Scientist: The target is the divalent-cation tolerance protein CutA from Candidatus Pantoea edessiphila: MSVIIVISTIPKQQADRIAKKLLESRLAACITLIPGVISYYFWDNKLQKTNEFQMLIKSDQINQERLLNLLREIHPYELPELLVIPIQYADEKYNVWLKECLTKIK

The starting antibody Fv is: VH: QVQLKQSGAELVRPGASVKLSCKASGYTSISNRMNWLKKRPGQGLEWIARINMDNGYVYYNENFKDKATLTAEKSSSNVYMQLSSLTSEDSAVYFCARDFGAAPGEDLPYKTVWGTGTTVTVSS VL: DIVMTQSQKFMSTSGGDRVSITCKTSQNIANYLAWFQQKPGQSPKLLIYSASKRHTGVSDRFTGSGSGTEFIFTISYAQSEDLADYFCHQYYDLPLTFGAGTKLELK

Predicted starting complex, target first:
Amino acid sequence: MSVIIVISTIPKQQADRIAKKLLESRLAACITLIPGVISYYFWDNKLQKTNEFQMLIKSDQINQERLLNLLREIHPYELPELLVIPIQYADEKYNVWLKECLTKIK
Amino acid sequence: QVQLKQSGAELVRPGASVKLSCKASGYTSISNRMNWLKKRPGQGLEWIARINMDNGYVYYNENFKDKATLTAEKSSSNVYMQLSSLTSEDSAVYFCARDFGAAPGEDLPYKTVWGTGTTVTVSS
Amino acid sequence: DIVMTQSQKFMSTSGGDRVSITCKTSQNIANYLAWFQQKPGQSPKLLIYSASKRHTGVSDRFTGSGSGTEFIFTISYAQSEDLADYFCHQYYDLPLTFGAGTKLELK
């Protein structure tokens, strides 16, 4: 069972909503929001500078497809950043807690 | 320019099913999603569901999950909505609509393109 | 679900006057609000998005204001071609929701 982190940037005004929806779905165990992120990139051959929040979404490989489908639909951007980082090592107690979070509660 | 052509009016009996179609033509954005909406006289628009035409994923309004089924045929740019177990409450004009996003940023425009609407009449 | 409330079902104009329509929301939606115009037998037409930004080709007679939970749509000089249904729409969260509309009629 592999722990993953999904990273995605979002506008400030949508950060709390998306974090709550992902947690309530039980497709993510924890969402860390990093405010004050600045993204630089080219779009239509023009340099862009965008103020955003960075999401770090902790989940596992079993839930990856469902998590990405949900995130893609609730994300405000047409082409959202959706990158998956596999985690090489997760501490045993943390991994147990994460698995419990991803299990449906009656 | 994206255009959405919807299938023609339907006159159907209670208890039957009907399948409505919506075809996109012209340039399409990277975001390839189609919405279906219901409009009854004197009532606000009701959002039924949205389908991602690239992978077939559908996000349903809970109120419509037992009424509507969305499918897509990516090769022909067609989206379909089947309405089941029709009652007089299902008599309405049904619209398909696309929304577009843009690059990341706070000035992201909200865009929408509407189909022409399909009138469904459920007669006794 | 986010409830969109337009308290006035009908409004009247004698032409040339200022018309304002209010939309209230059951929760804060920041500026993720749009205003649509719909005439009988036609598809909705987007007028205002992001609470206050006019869509391409929309007359500057149409304006939007507000944020959070209360939004106002204004026609600065009503014309006969403006006789239509007007409704607000939030795109902050799913399910997408809409106001019941306000019908602008000739007095």
């Amino acid at each position: 069972m592999s722990v993953i982190i999904v990273i995605s940037t979002i506008p400030k005004q949508q950060a709390d909503r998306i974090a709550k929806k992902l947690l309530e779905s039980r497709l993510a165990a924890c969402i860390t929001l990093i405010p004050g992120v600045i993204s630089y990139y080219f779009w239509d051959n023009k340099l862009q500078k965008t103020n955003e929040f960075q999401m770090l979404i902790k989940s596992d490989q079993i839930n990856q497809e469902r998590l990405l489908n949900l995130l893609r639909e609730i994300h405000p951007y047409e082409l959202p950043e959706l990158l998956v980082i596999p985690i090489q090592y997760a501490d045993e107690k943390y991994n147990v807690w994460l698995k419990e979070c991803l299990t449906k509660i009656k | 320019q994206v255009q959405l052509k919807q299938s023609g009016a339907e006159l159907v009996r209670p208890g039957a099913s009907v399948k409505l179609s919506c075809k996109a033509s012209g340039y399409t954005s990277i975001s390839n999603r189609m919405n279906w909406l219901k409009k009854r006289p004197g009532q606000g628009l009701e959002w039924i569901a949205r389908i991602n035409m690239d992978n077939g994923y559908v996000y349903y309004n809970e109120n419509f999950k037992d009424k509507a089924t969305l499918t897509a045929e990516k090769s022909s740019s067609n989206v379909y909505m089947q309405l089941s177990s029709l009652t007089s409450e299902d008599s309405a004009v049904y619209f398909c609509a696309r929304d577009f996003g843009a690059a990341p940023g706070e000035d992201l425009p909200y865009k929408t393109v509407w189909g022409t609407g399909t009138t469904v009449t459920v007669s006794s | 679900d986010i409830v969109m409330t337009q308290s006035q079902k009908f409004m009247s104009t004698s032409g040339g006057d200022r018309v304002s329509i209010t939309c209230k929301t059951s929760q804060n939606i920041a500026n993720y609000l749009a205003w649509f115009q719909q005439k009988p037998g036609q598809s909705p037409k987007l007028l205002i998005y992001s609470a206050s930004k006019r869509h391409t080709g929309v007359s500057d007679r149409f304006t939007g204001s507000g944020s959070g939970t209360e939004f106002i749509f204004t026609i600065s000089y009503a014309q006969s071609e403006d006789l239509a249904d007007y409704f607000c729409h939030q795109y902050y969260d799913l399910p997408l929701t809409f106001g019941a509309g306000t019908k602008l009629e000739l007095k």

How does it sit?

Colleague: All structures and binding effects here are predicted, not measured. Numbering runs sequentially along each chain; binder residues carry HC or LC, and unlabelled ones are the target's. HC R33 and HC R50 form salt bridges with helical E73, while the first and third HC loops reach E78, L79, Y41 and W43. LC Y92 and LC D93 meet the helix bearing Q14, R17 and K21.

Scientist: What do HC Y57F, HC A102Y and HC P104K do?

Colleague: HC Y57 lies against N69 and E73, HC A102 grazes E78, and HC P104 contacts Y77 and hydrogen-bonds to Y41 through its backbone. The variant is a predicted gain and becomes the template, the design that further swaps build on. HC F57 keeps its contacts, HC Y102 leans on E78, and HC K104 forms a salt bridge with it. Charge pairing may help, though no swap is isolated.

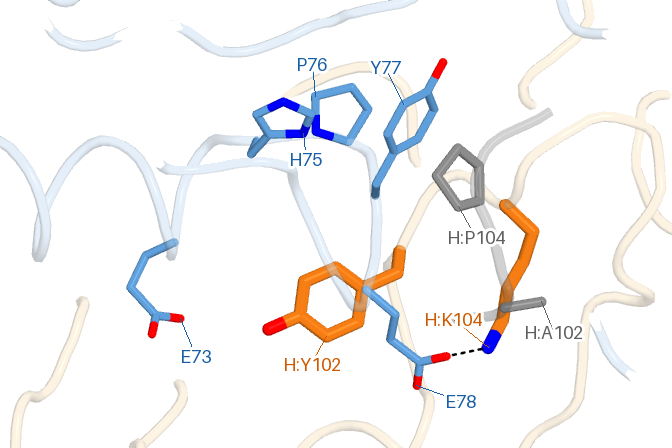
HC P104K and HC A102Y near target Y77 and E78, with the old binder overlaid on the new pose, old side chains gray, new ones orange and target residues blue. These views use one predicted model apiece and draw its polar contacts as dashes; the text counts only contacts that most of the models share.

Scientist: And HC I30W with LC Y32H?

Colleague: HC I30 rests on W43 and L79, and LC Y32 on Q14. This pair scores below the template and is dropped. Both positions keep their partners and HC W30 adds E78, so the contacts don't explain the loss.

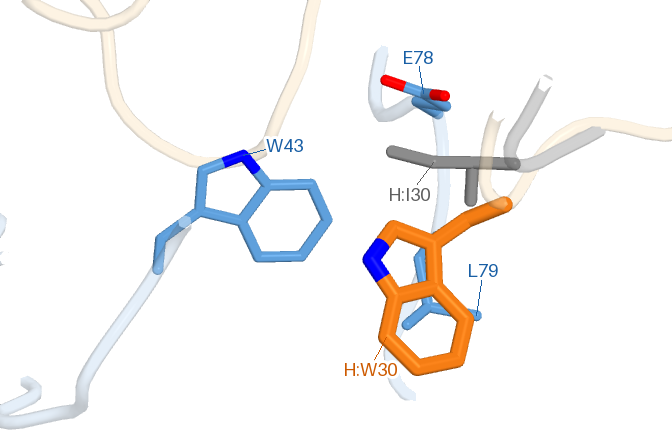
HC I30W beside target W43, E78 and L79.

Scientist: What about HC Y102A and HC Y110L?

Colleague: HC Y102 lies against E78; HC Y110 has no lasting contact. The variant outperforms in silico and is the new template. The restored HC A102 bonds backbone to backbone with E78, which also gains hydrogen bonds from the HC F100 and HC G101 backbones and a salt bridge from HC R33. Smaller side chains may let the loop settle closer.

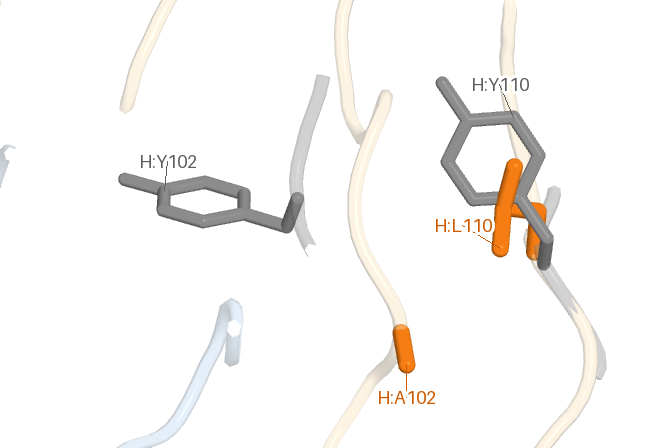
HC Y102A and HC Y110L, old binder overlaid on the new pose, with no target residue close enough to draw.

Scientist: How do HC M53I, HC F57G and HC D99P fare?

Colleague: HC M53 has no steady partner, HC F57 covers N69 and E73, and HC D99 sits near the like-charged E78. The result is more likely to bind, by the model, and all three swaps enter the template. HC G57 gives up most of its contact. HC R33 trades its salt bridges for an H75 backbone bond and packing against E78, which HC L110 now touches too. Relief of charge repulsion is a plausible contributor.

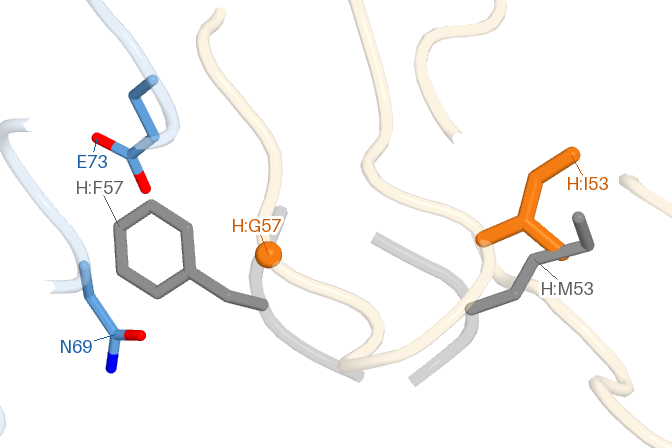
HC F57G and HC M53I with target N69 and E73.

Scientist: What happens with HC V58Y, HC G101H and HC K104F?

Colleague: HC V58 skims E73, HC G101 skims E78, and HC K104 now rests on Y41. They bring a large predicted loss, so the template stays. HC H101 hydrogen-bonds to E78 and HC F104 contacts Y41 and L79, but HC I30 loses L79. The added bulk may displace existing packing.

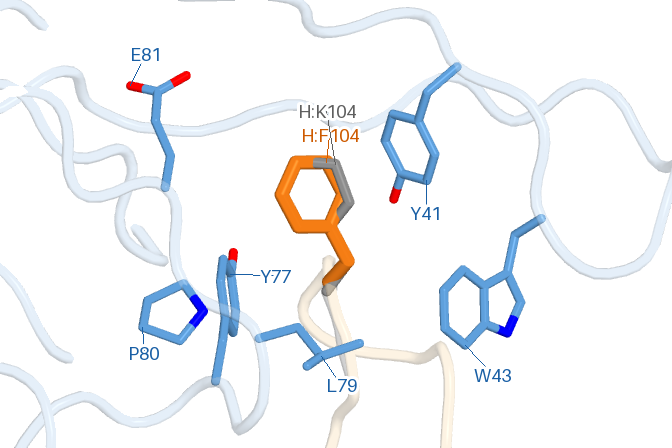
HC K104F among target Y41, W43, Y77 and L79.

Scientist: And HC R33G with HC G105R?

Colleague: HC R33 bonds to the R72 and H75 backbones and lies against E78; HC G105 brushes Y41 and Y77. This variant scores far below the template. HC R105 hydrogen-bonds to Q48 and reaches T50 and Y77, but HC G33 holds nothing. Losing the arginine's backbone grip is a likely cost.

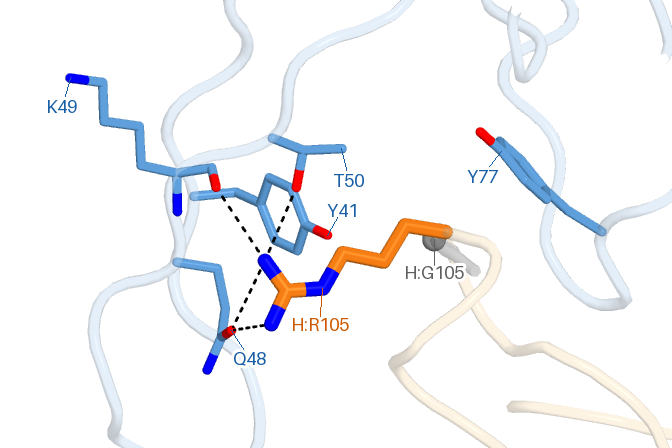
HC G105R near target Q48, T50 and Y77.

Scientist: What of HC A102G, HC G105N and LC Y92W?

Colleague: HC A102 bonds to the E78 backbone, and HC G105 is marginal. LC Y92 lies along Q14 and R17, bonding to both through its backbone. The set underperforms badly in silico. LC W92 adds Q13, but HC G102 and HC A103 lose their E78 backbone bonds, suggesting a shifted loop.

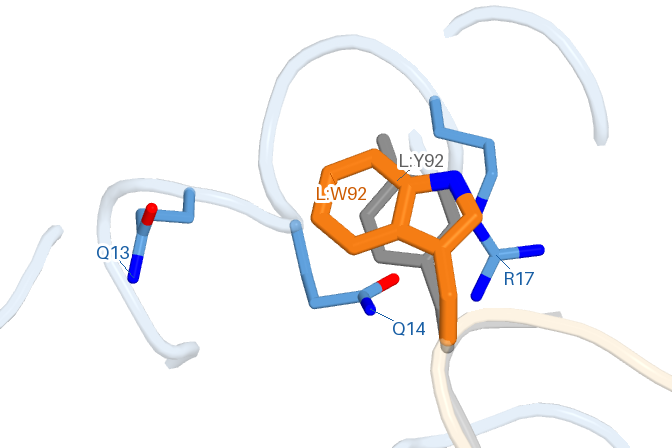
LC Y92W beside target Q13, Q14 and R17.

Scientist: How about HC R50Q, HC G101F and LC Y91T?

Colleague: HC R50 bonds to the E73 backbone, while HC G101 and LC Y91 only graze E78 and Q14, respectively. The model makes binding much less likely. The shorter HC Q50 loses that bond, HC L108 leaves Y41, and HC L110 leaves E78. Both lost reach and loop crowding could matter.

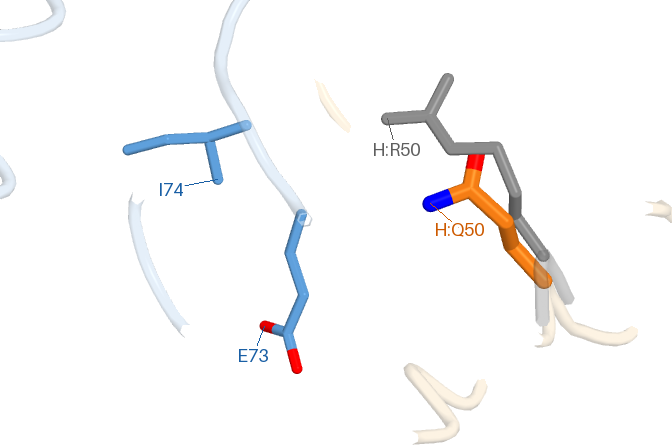
HC R50Q near target E73 and I74.

Scientist: What comes of HC N55I, HC E106T and LC Y32W?

Colleague: HC N55 skims N69 and R72, HC E106 touches P11, and LC Y32 meets Q13 and Q14. The prediction is essentially unchanged, and the template stands. HC I55 sits more snugly and LC W32 spans P11, Q14 and P76, while HC T106 loosens from P11. These effects may cancel.

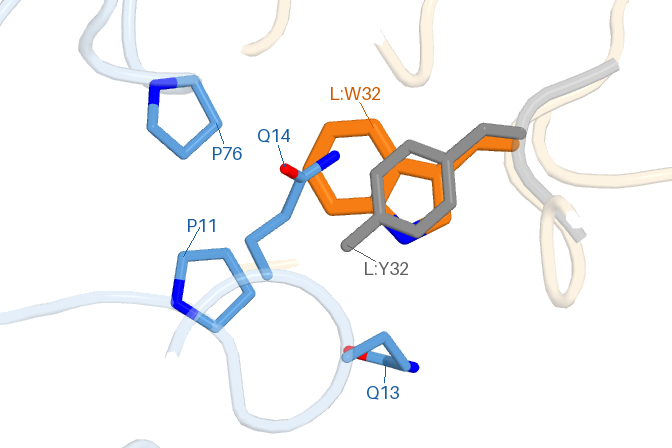
LC Y32W with target P11, Q13, Q14 and P76.

Scientist: And HC S31Y with HC Y59W?

Colleague: HC S31 hydrogen-bonds to E78, and HC Y59 rests on I74. A large predicted loss follows. HC W59 spreads onto L70 and E73, but HC Y31 loses E78, probably because its ring cannot fit where serine's small hydroxyl does.

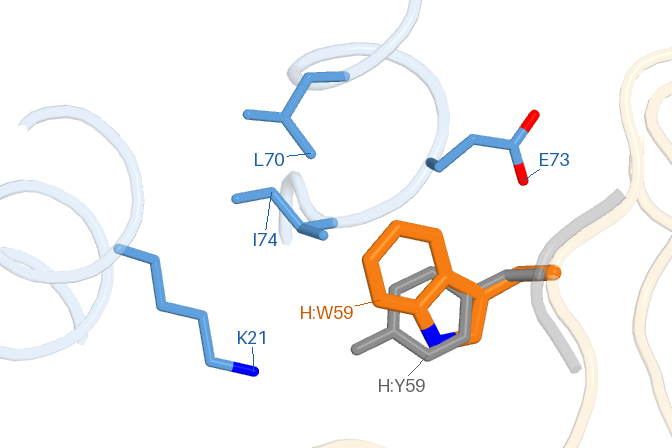
HC Y59W near target L70, E73 and I74.

Scientist: What do HC R33L, HC L108I and LC Y92W give?

Colleague: HC R33 holds the R72 and H75 backbones, HC L108 sits against Y41, W43 and Q48, and LC Y92 against Q14 and R17. The combination scores well below the template. HC I108 and LC W92 keep those partners. HC L33 touches E78, but its side chain cannot donate hydrogen bonds, again implicating the missing arginine.

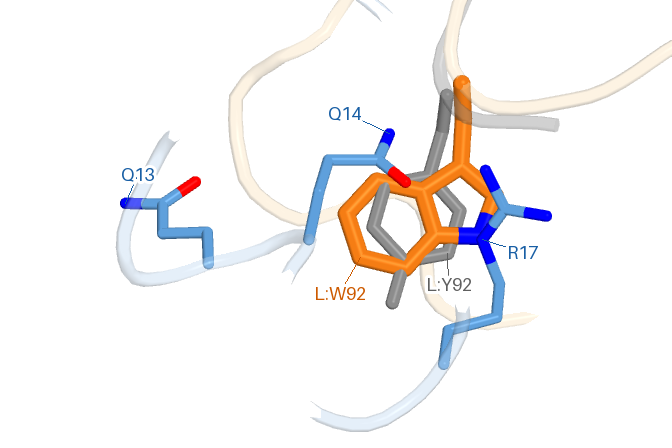
LC Y92W against target Q13, Q14 and R17.

Scientist: How do HC N52H and HC G101T do?

Colleague: HC N52 lightly touches R72, as HC G101 does E78. The pair underperforms sharply in silico. Neither new side chain engages firmly, and HC I30 loses L79 while HC R33 gains bonds to Y77 and E78. Every replacement of HC G101 accompanies a loss, hinting that the loop needs glycine there.

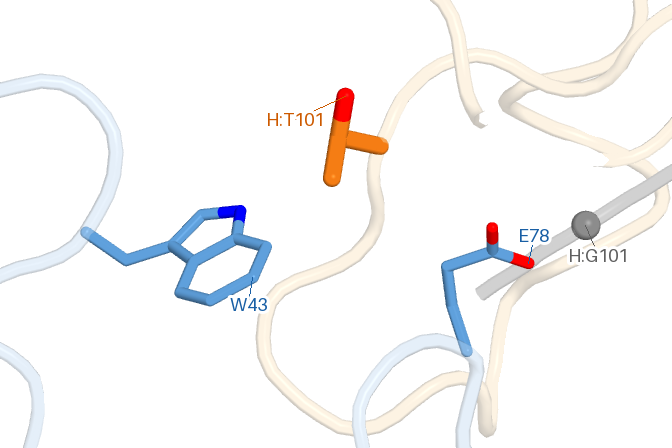
HC G101T near target W43 and E78, with the old binder overlaid on the new pose.

Scientist: What about HC G105P and LC Y32M?

Colleague: HC G105 brushes Y41 and Y77, and LC Y32 contacts Q13 and Q14. By the model, this variant is far less likely to bind. LC M32 keeps only Q14, and HC A103 loses its backbone bonds to E78 and L79. The loop may need a backbone shape that glycine adopts most easily.

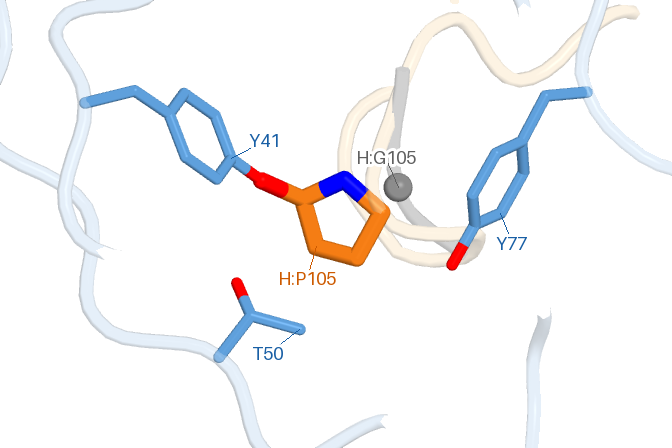
HC G105P with target Y41, T50 and Y77.

Scientist: And HC R50E, HC N55I and LC Y32I?

Colleague: HC R50 holds the E73 backbone, HC N55 skims N69 and R72, and LC Y32 meets Q13 and Q14. The predicted loss is severe. No reliable placement emerges, so new contacts are unknown. HC I55 also appears in the neutral variant, making an acid facing E73 or the lost LC ring likelier causes.

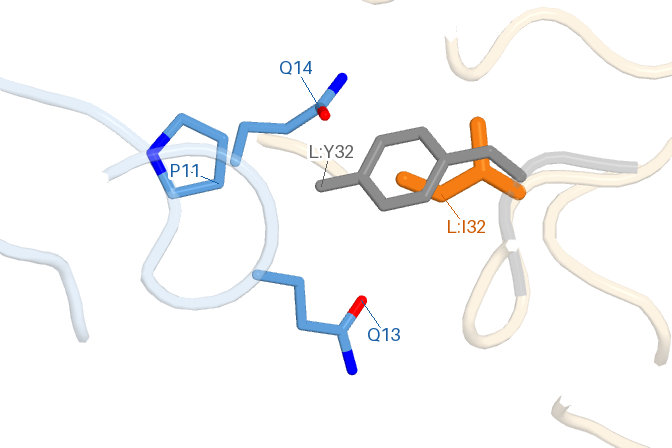
LC Y32I with target P11, Q13 and Q14.

Scientist: What happens with HC A102H, HC A103D and LC Y32A?

Colleague: Both HC alanines bond to the E78 backbone, with HC A103 also holding L79 and touching W43. LC Y32 covers Q13 and Q14. This scores far below the template. The HC backbone bonds survive, but HC D103 puts a charge beside W43 and E78, probably unfavorably. LC A32 hardly reaches Q14, and LC Y92 loses its bond there.

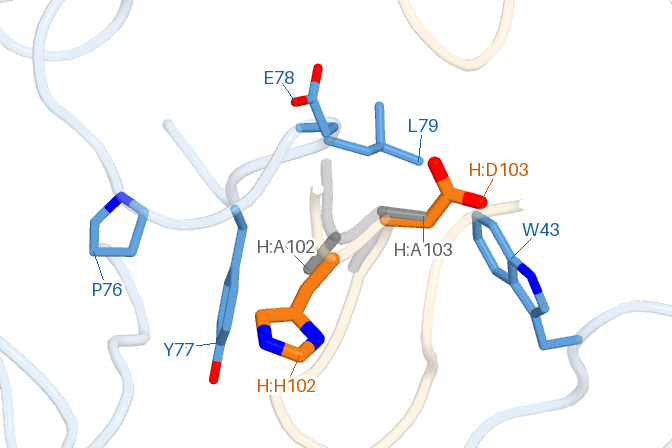
HC A103D and HC A102H beside target W43, E78 and L79.

Scientist: How about HC N52A and HC L110K?

Colleague: HC N52 grazes R72, and HC L110 lies against E78. Together the swaps underperform heavily in silico. Neither replacement finds a steady partner, despite lysine's complementary charge, and HC I30, HC S31 and HC A103 lose contacts around E78 and L79. The original residues may support the neighboring loops.

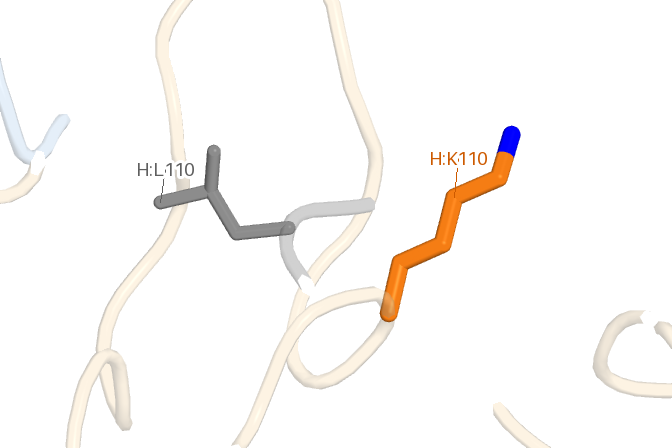
HC L110K, old binder overlaid on the new pose, with no target residue close enough to draw.

Scientist: And HC L108F with HC L110P?

Colleague: HC L108 contacts Y41, W43 and Q48, and HC L110 contacts E78. It is a predicted loss, and the template is retained. HC F108 keeps the same partners and HC K104 gains T9 and E52, but HC P110 leaves E78, which may outweigh those additions.

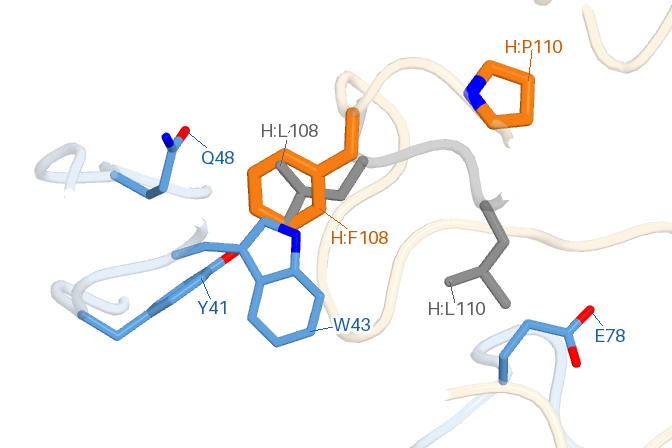
HC L108F and HC L110P with target Y41, W43, Q48 and E78.

Scientist: Which design is best overall?

Colleague: The template carrying HC M53I, HC Y57G, HC D99P, HC P104K and HC Y110L, with the LC unchanged. It scores far above the start, and its predicted interface is confident: VH: QVQLKQSGAELVRPGASVKLSCKASGYTSISNRMNWLKKRPGQGLEWIARINIDNGGVYYNENFKDKATLTAEKSSSNVYMQLSSLTSEDSAVYFCARPFGAAKGEDLPLKTVWGTGTTVTVSS VL: DIVMTQSQKFMSTSGGDRVSITCKTSQNIANYLAWFQQKPGQSPKLLIYSASKRHTGVSDRFTGSGSGTEFIFTISYAQSEDLADYFCHQYYDLPLTFGAGTKLELK

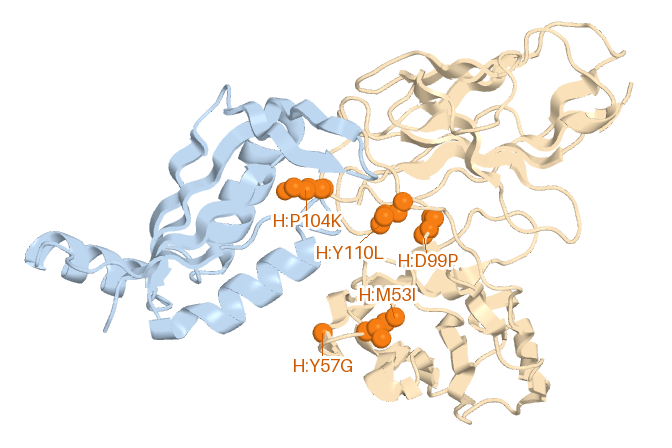
The whole final complex, target pale blue and binder pale orange, with side chains that differ from the start as orange spheres.

Scientist: What does this target want from a binder?

Colleague: The predictions favor a close fit around E78 and L79, with backbone bonds from small HC A102 and HC A103, a hydroxyl from HC S31, and glycine at HC 101 and HC 105. They favor arginines at HC 33 and HC 50, reaching the backbone of R72, E73 and H75. Aliphatic HC I30, HC L108 and HC L110 suit the surface around Y41, W43 and E78. Large aromatics at LC 32 and LC 92 cover Q14, while LC D93 pairs with R17 and K21. Since the swaps come in groups, each preference is an inference, but the predictions argue against acids near E73 or E78, and against bulk that adds contacts while disturbing this fit.